Scientist: How does a small protein grip a site made of exposed strands, where greasy isoleucines lie beside backbone groups that need hydrogen-bond partners? The target is bacterial holo-[acyl-carrier-protein] synthase, and the binder has 71 residues.

Target: MRRVCYNNTIMTVKGIGIDIAETKRFFPFSKDRENRFLVSNFSKGELDYCFSFHDPTEHLAGTFAAKEAVVKAIGNQKLLQSTIEIRREKSGMPSVWIANKKQKSIFISISHTKDIATSIAIQQK

Starting binder: SEPLTITLYVRSAEDAEAVIRAVTELVRELRARGFDSPVIIRINGREIRVDPDDEESIERLGEAILRILRQ

The two are predicted to dock like this:
Amino acid sequence: MRRVCYNNTIMTVKGIGIDIAETKRFFPFSKDRENRFLVSNFSKGELDYCFSFHDPTEHLAGTFAAKEAVVKAIGNQKLLQSTIEIRREKSGMPSVWIANKKQKSIFISISHTKDIATSIAIQQK
Amino acid sequence: SEPLTITLYVRSAEDAEAVIRAVTELVRELRARGFDSPVIIRINGREIRVDPDDEESIERLGEAILRILRQ
């Protein structure tokens, strides 16, 4: 992949992934933090964040979509979305963690309405 | 209904084709799922408004994104 200096920053995109999740898929889990699907697919920190909201549904969908988008951006067929952790700063800014290491080269955008959640993940060099 | 805003920072025009493909795929998937609200694509601080129900607006996404990334 050829590097191009833009804005005096040397950056290349190594991979991009997208995912879309319907929020209604997560409504059945929004009342039971101990649900087996949630415990199996989300970290404690992710659940702490999502359930800090009165209605965690959109945040569960957005977090799930972000993990799937990251898997697609990396493109490693052995990588499981459940091993990816999306952490939020106090501002709500998301960051990507794998094996308890922050992935500084992976950027994500998480967006949702009451009906749908989307994420784009960009892996840069 | 409220628009969905998707924000990206892309620093290399060399990767424009991959970015365009990903964004276009996302918008077409939203359309396929019946999402009918406007989508705002914000790339490097500049915005493109696209309507998933309007195939011509989707087809013009590539040129709009290229224009932004060639800055």

Colleague: The binder's first strand pairs with target Ser109 and Ser111, while its first helix covers target Ile16, Ile18 and Ile20. All structures and binding effects here are computed, and none is measured.

Scientist: What does the first trial, E14R+Q71E, do?

Colleague: It leaves the score about level, so the start remains the running best. Binder Glu14 grazes target Arg3, and Arg14 merely grazes target Ile10. Position 71 makes no lasting contact either way.

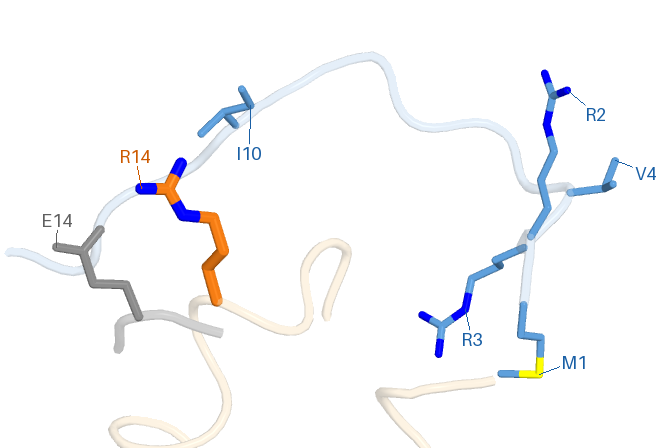
E14R near target Arg3 and Ile10, with the old side chain gray, the new one orange and target residues blue. In every panel, a dashed line is a polar contact in that particular model; the description keeps to bonds found in a majority of the models.

Scientist: And D15E+R33I, both in the first helix?

Colleague: That is expected to hurt. Binder Asp15 and Arg33 rest on target Val13 and Ile20 respectively. The variant cannot be placed reliably, so the effects of lengthening the acid and removing the positive charge remain unclear.

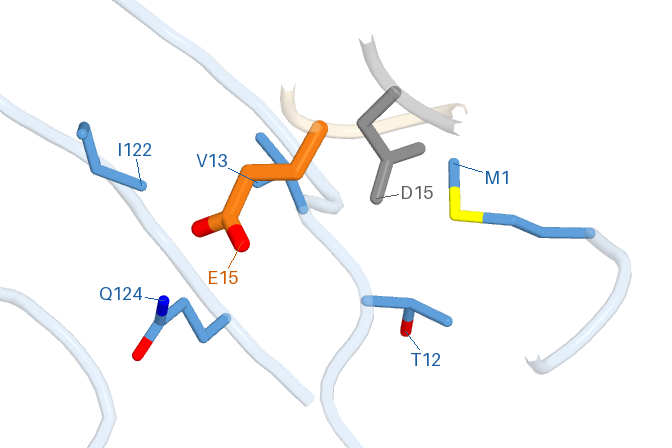
D15E overlaid on the earlier pose, near target Thr12 and Val13.

Scientist: What about N44W, in a loop?

Colleague: It is inferior by the score, with no dependable binding pose. Binder Asn44 has no stable target contact to lose, so the contacts don't explain this.

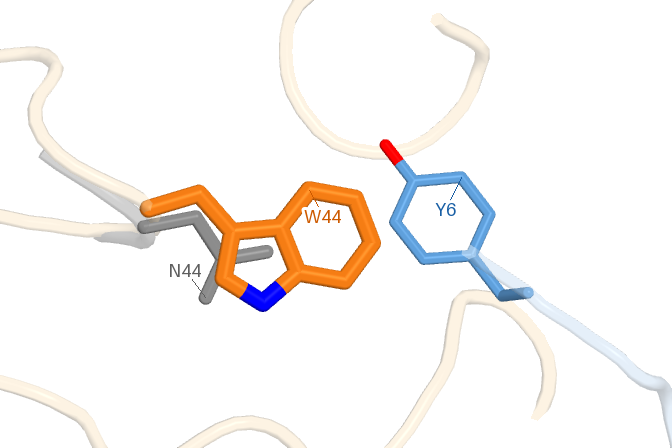
N44W overlaid on the earlier pose, near target Tyr6.

Scientist: How does L4I+L26A fare?

Colleague: It is expected to hurt, and its placement is uncertain. Binder Leu4 lies against target Ser111, His112 and Thr118, while Leu26 covers target Ile18, Ile20, Thr118 and Ile120. Alanine could leave that greasy patch underfilled, though either change may contribute.

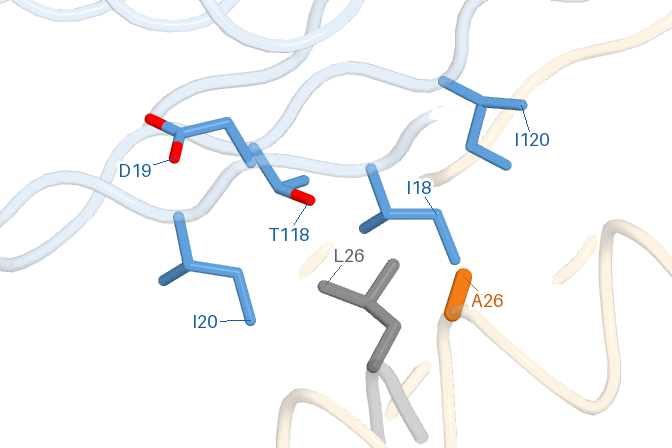
L26A beside target Ile18, Ile20, Thr118 and Ile120.

Scientist: Then L30D+Q71E?

Colleague: By the score it is inferior, and no convincing pose emerges. Binder Leu30 sits on target Ile20 and Ile116, where burying a carboxylate would plausibly be costly. Position 71 has no regular partner in the running best, but neither change is tested alone.

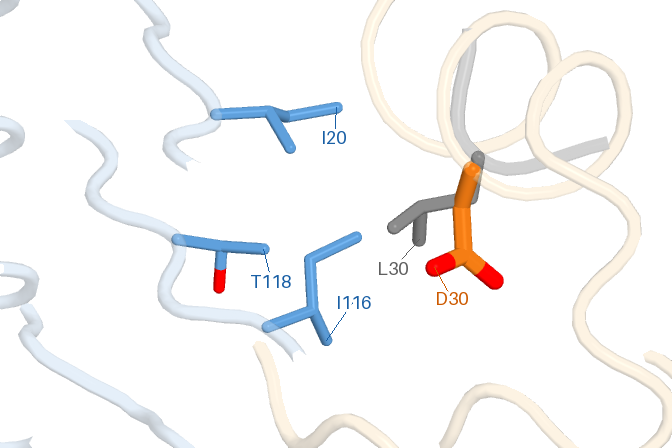
L30D overlaid on the earlier pose, near target Ile20 and Ile116.

Scientist: What happens with E29R+R42K?

Colleague: The pair is expected to help greatly and becomes the running best. Binder Glu29 touches target Ile20, whereas Arg29 leans on target Ile18, which binder Leu26 no longer touches. Arginine's long stem can cover a nonpolar surface, but its charge sits near the similarly positive target Lys72. Position 42, in the second strand, has no steady contact before or after. The contacts don't account for so large a gain.

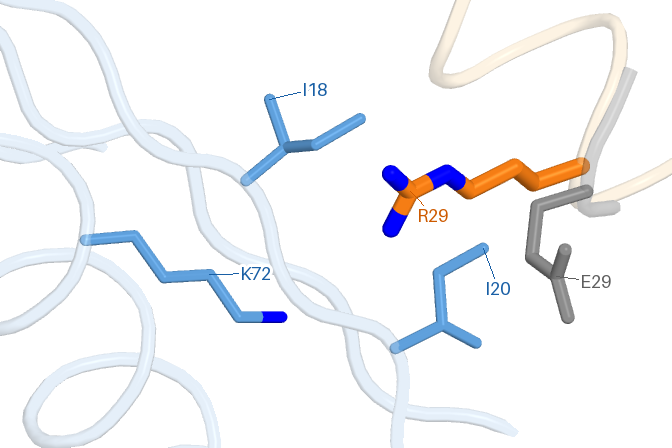
E29R with target Ile18, Ile20 and Lys72.

Scientist: And F35H, in the loop after the first helix?

Colleague: It is superior by the score and is carried forward. Binder Phe35 presses on target Ile116, which His35 only brushes. Elsewhere, binder Leu8 gains target Ile122, Glu14 gains target Met11, and Ser12 hydrogen-bonds to the backbone of target Ile10. Contacts with target Thr113, Ile16 and Thr118 fade. The smaller, more polar ring may let the binder settle differently.

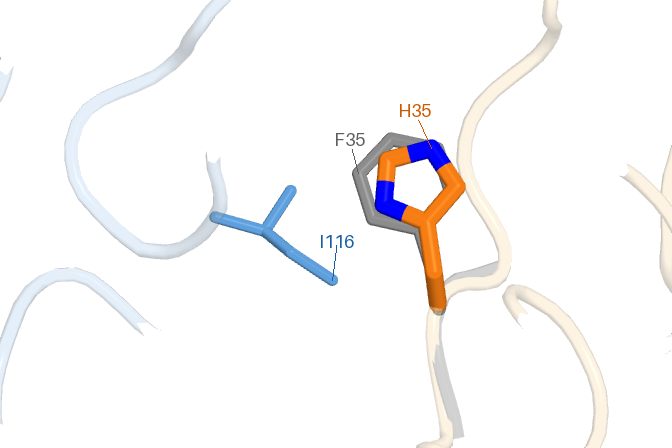
F35H beside target Ile116.

Scientist: What of E2T+L4H?

Colleague: Expect it to hurt badly. Binder Thr2 sits closer against target Thr113 than Glu2 does, but His4 keeps only target Thr113 and Ile116, giving up Leu4's contacts with Ser111, His112 and Thr118. Binder Ser12 also loses its bond to target Ile10. A polar ring may fit this niche poorly, though the changes aren't separated.

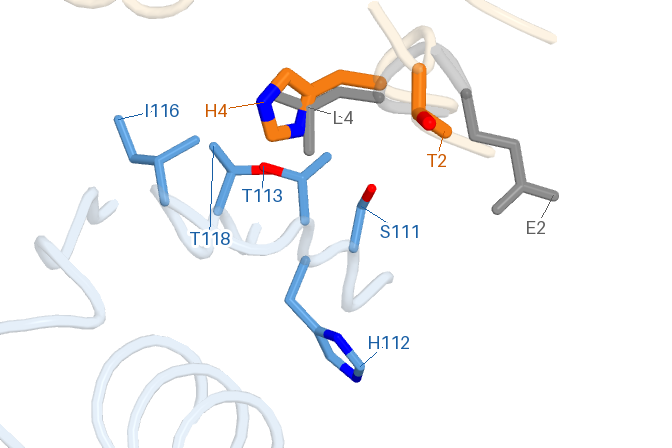
L4H and E2T near target Ser111, His112, Thr113, Ile116 and Thr118.

Scientist: How about two serines, D15S+A18S?

Colleague: They are far inferior by the score, without a trustworthy pose. In the running best, binder Asp15 hydrogen-bonds to the target's Thr12 side chain and the backbone of Thr12 and Val13. Serine is shorter and uncharged, so it may not sustain that network. Binder Ala18 only skims target Ile16, but its replacement could matter too.

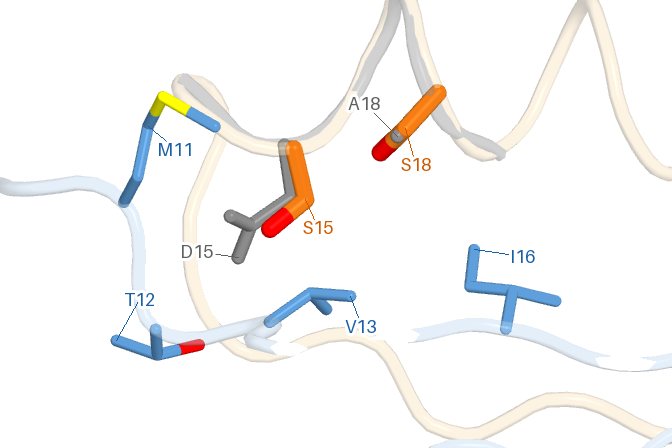
D15S and A18S overlaid on the earlier pose, near target Thr12, Val13 and Ile16.

Scientist: Where does L30I+R33H land?

Colleague: It is expected to help, making it the new running best. Binder Ile30 keeps target Ile20 and Ile116 and adds Thr118. Binder His33 gives up arginine's salt bridge to target Glu22, instead nestling against Ile20, Glu22 and Ile116. Binder Tyr9 and Arg11 also gain hydrogen bonds to target Gln124 and Lys125 respectively. Closer packing may outweigh the lost charge pair, with the credit belonging to the changes jointly.

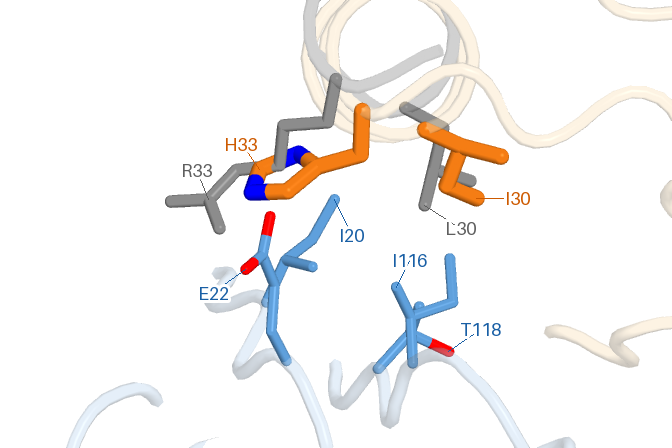
R33H and L30I with target Ile20, Glu22, Ile116 and Thr118.

Scientist: What does I6F+A18R do?

Colleague: It is expected to hurt severely. Binder Phe6 lies against target Ser109, Ser111, Thr118 and Ile120, where Ile6 makes little contact, and Arg18 bonds to the backbone of target Val13. Yet binder Leu4 loses target Thr118, and Arg11 and Ser12 lose hydrogen bonds. The added bulk may displace established contacts.

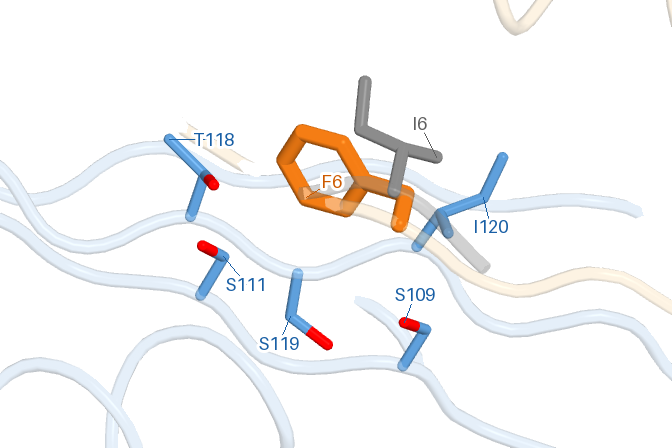
I6F near target Ser109, Ser111, Thr118 and Ile120.

Scientist: And D15T+H33L?

Colleague: By the score it is much inferior, and its position on the target is unresolved. Threonine lacks the carboxylate binder Asp15 offers target Thr12 and Val13, while leucine replaces the His33 ring beside target Glu22. Glutamate, serine and threonine at 15 all fare poorly, suggesting that both length and charge matter, although each comes with a second change.

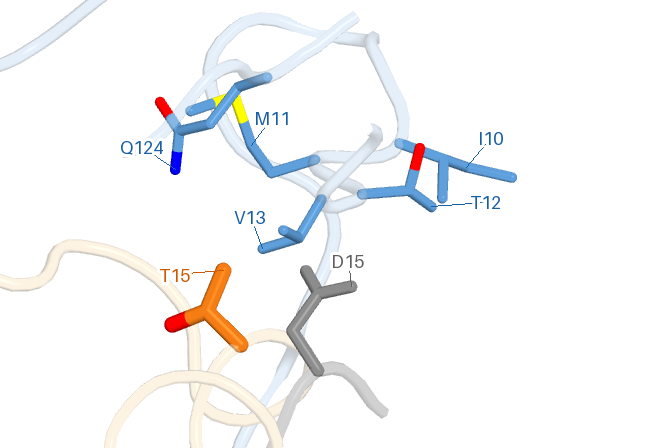
D15T overlaid on the earlier pose, near target Met11, Thr12 and Val13.

Scientist: What about R11A+S12Y, in the loop before the first helix?

Colleague: These are expected to hurt a great deal. Binder Ala11 loses Arg11's hold on target Gln124 and Lys125. Binder Tyr12 rests on target Ile10 and Met11 but lacks serine's bonds to the backbone of target Asn7 and Ile10. Packing seems a poor substitute for these polar links.

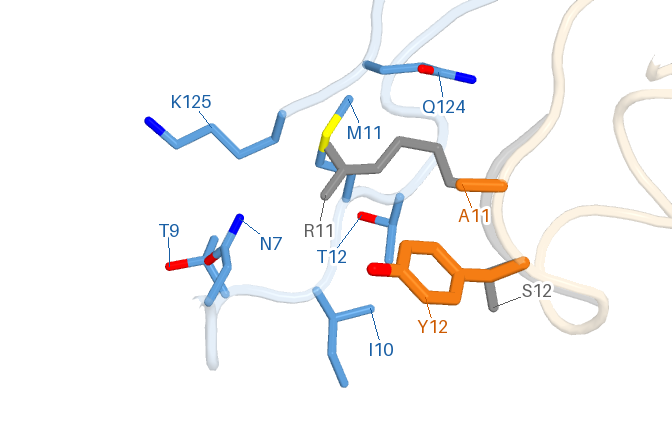
S12Y and R11A near target Asn7, Ile10, Met11, Gln124 and Lys125.

Scientist: How does S12N+A13P compare?

Colleague: It is expected to make little difference and isn't kept. Binder Asn12 trades serine's hydrogen bonds for packing on target Ile10 and Thr12, and Pro13 drops a faint contact with target Asn8. So serine's bonds appear dispensable in this combination.

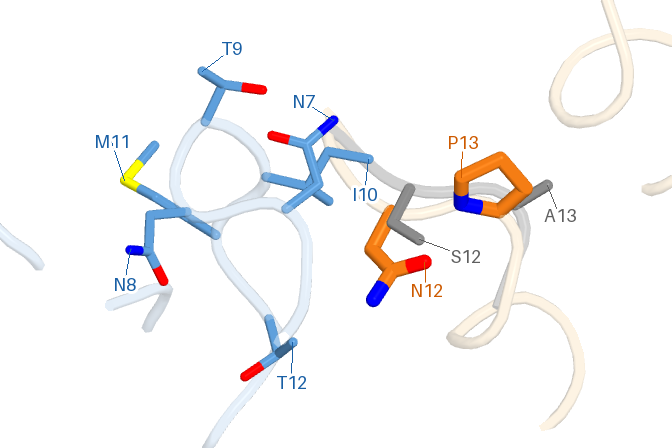
S12N and A13P near target Asn7, Asn8, Ile10 and Thr12.

Scientist: And the combination I6F+S12N?

Colleague: That is markedly inferior by the score. Binder Asn12 bonds to target Thr12, and Phe6 meets target Ser109, Ser111 and Thr118. Binder Leu4 again loses target Thr118, and Leu26 loses target Ile20. Both Phe6 variants suggest crowding, though neither isolates it.

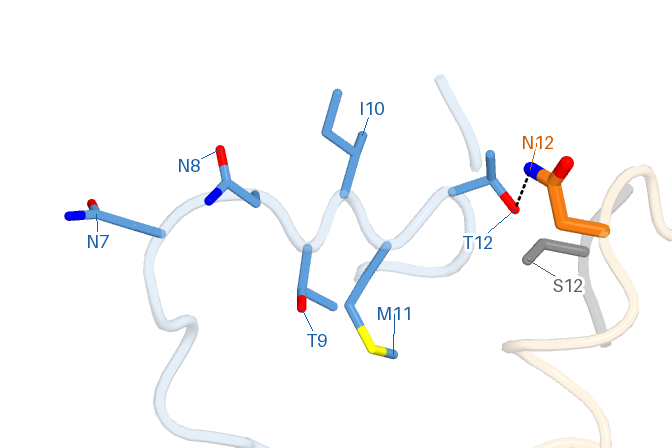
S12N near target Ile10, Met11 and Thr12.

Scientist: What comes of L4I+L8V, along the first strand?

Colleague: The score is essentially unchanged, and the running best stands. Binder Ile4 retains target Thr113, Ile116 and Thr118 while losing Ser111 and His112. Binder Val8 still reaches target Ile120 and Ile122. Branched aliphatic residues seem acceptable here, which casts suspicion on alanine in L4I+L26A, albeit in a different background.

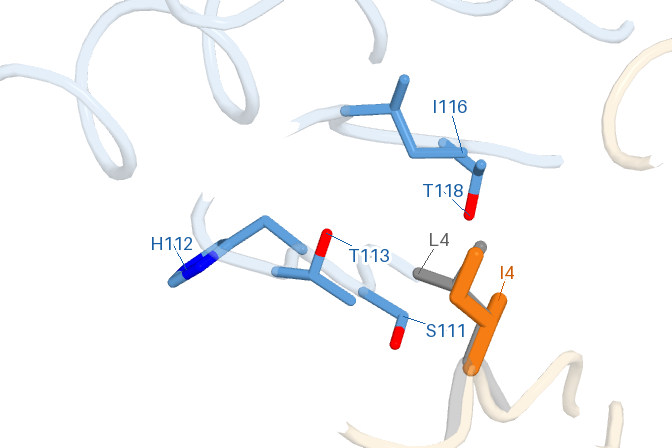
L4I near target Ser111, His112, Thr113, Ile116 and Thr118.

Scientist: What about T7F+S12N?

Colleague: It is expected to hurt substantially. Binder Phe7 preserves threonine's backbone bond to target Ser109, and Asn12 now bonds to the backbone of target Met11. However, binder Leu4 loses target Thr118, and Glu14 loses target Ile10 and Met11. Intact strand pairing apparently isn't enough, but the cause is unclear.

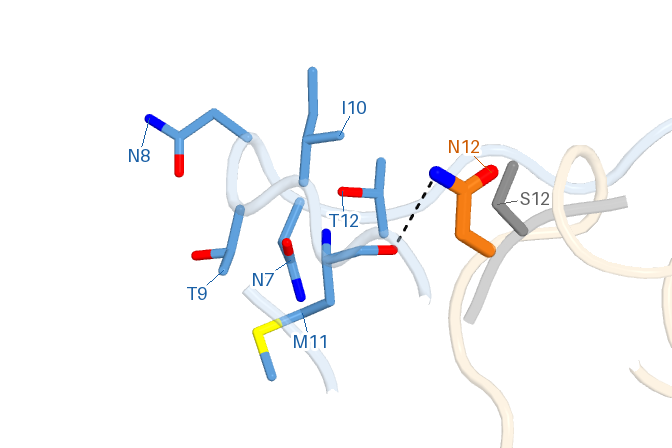
S12N near target Ile10, Met11 and Thr12.

Scientist: And T5V+E14D?

Colleague: The pair is roughly tied by the score and isn't adopted. Binder Val5 keeps the backbone bond to target Ser111, which needs no side-chain hydroxyl. The shorter binder Asp14 keeps target Met11 but lets go of Thr9 and Ile10, at no evident predicted cost.

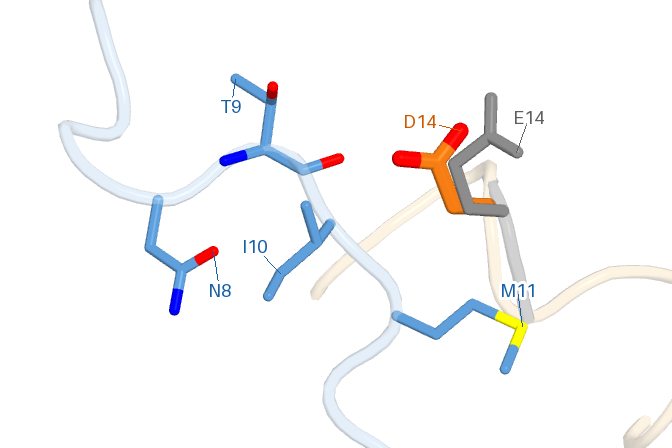
E14D near target Thr9, Ile10 and Met11.

Scientist: How does R29K do?

Colleague: It is expected neither to help nor to hurt appreciably, so arginine stays. Binder Arg29 by now lies on target Ile20, near Lys72, while Lys29 covers target Ile18 and Ile20. Either long stem seems to serve.

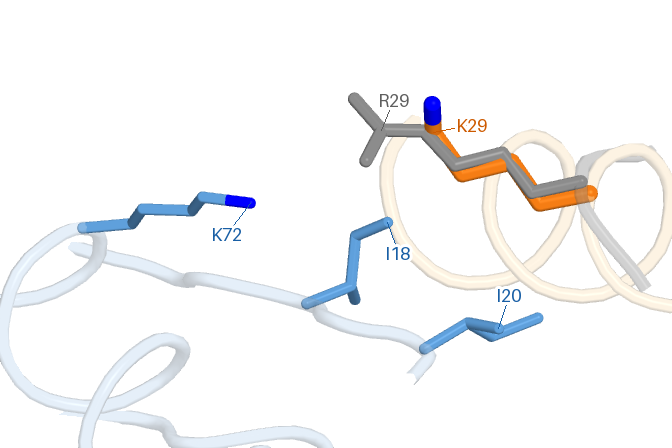
R29K with target Ile18, Ile20 and Lys72.

Scientist: Which design is best overall?

Colleague: The one carrying E29R+L30I+R33H+F35H+R42K. It is far superior to the start by the score, with a confidently predicted interface.

Final binder: SEPLTITLYVRSAEDAEAVIRAVTELVRRIRAHGHDSPVIIKINGREIRVDPDDEESIERLGEAILRILRQ

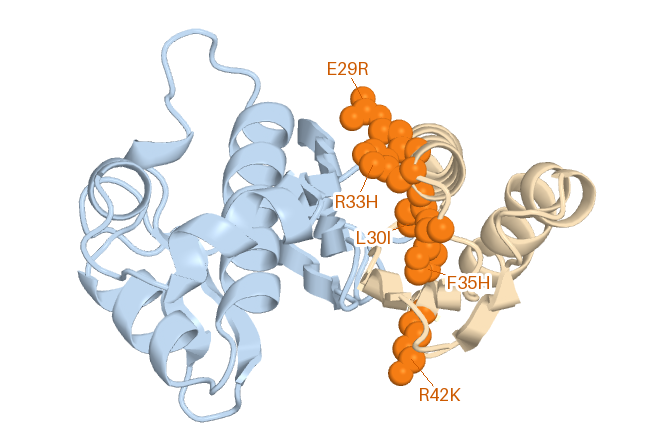
The final complex, with the target pale blue, the binder pale orange and the changed side chains as orange spheres.

Scientist: So what does this target want from a binder?

Colleague: The predictions favor a strand whose backbone at 5 and 7 pairs with target Ser111 and Ser109, flanked by aliphatic side chains at 4 and 8. On the helix, they favor leucine at 26 and isoleucine at 30 over the patch around target Ile20, arginine or lysine at 29, and histidines at 33 and 35 beside target Ile116. At the other end, they favor keeping binder Asp15 against target Thr12 and Val13, and Arg11 against target Gln124 and Lys125.

Mostly on evidence from paired changes, they disfavor replacing binder Asp15, shrinking Leu26, or putting an acid at 30, histidine at 4 or bulky aromatics at 6, 7, 12 or 44.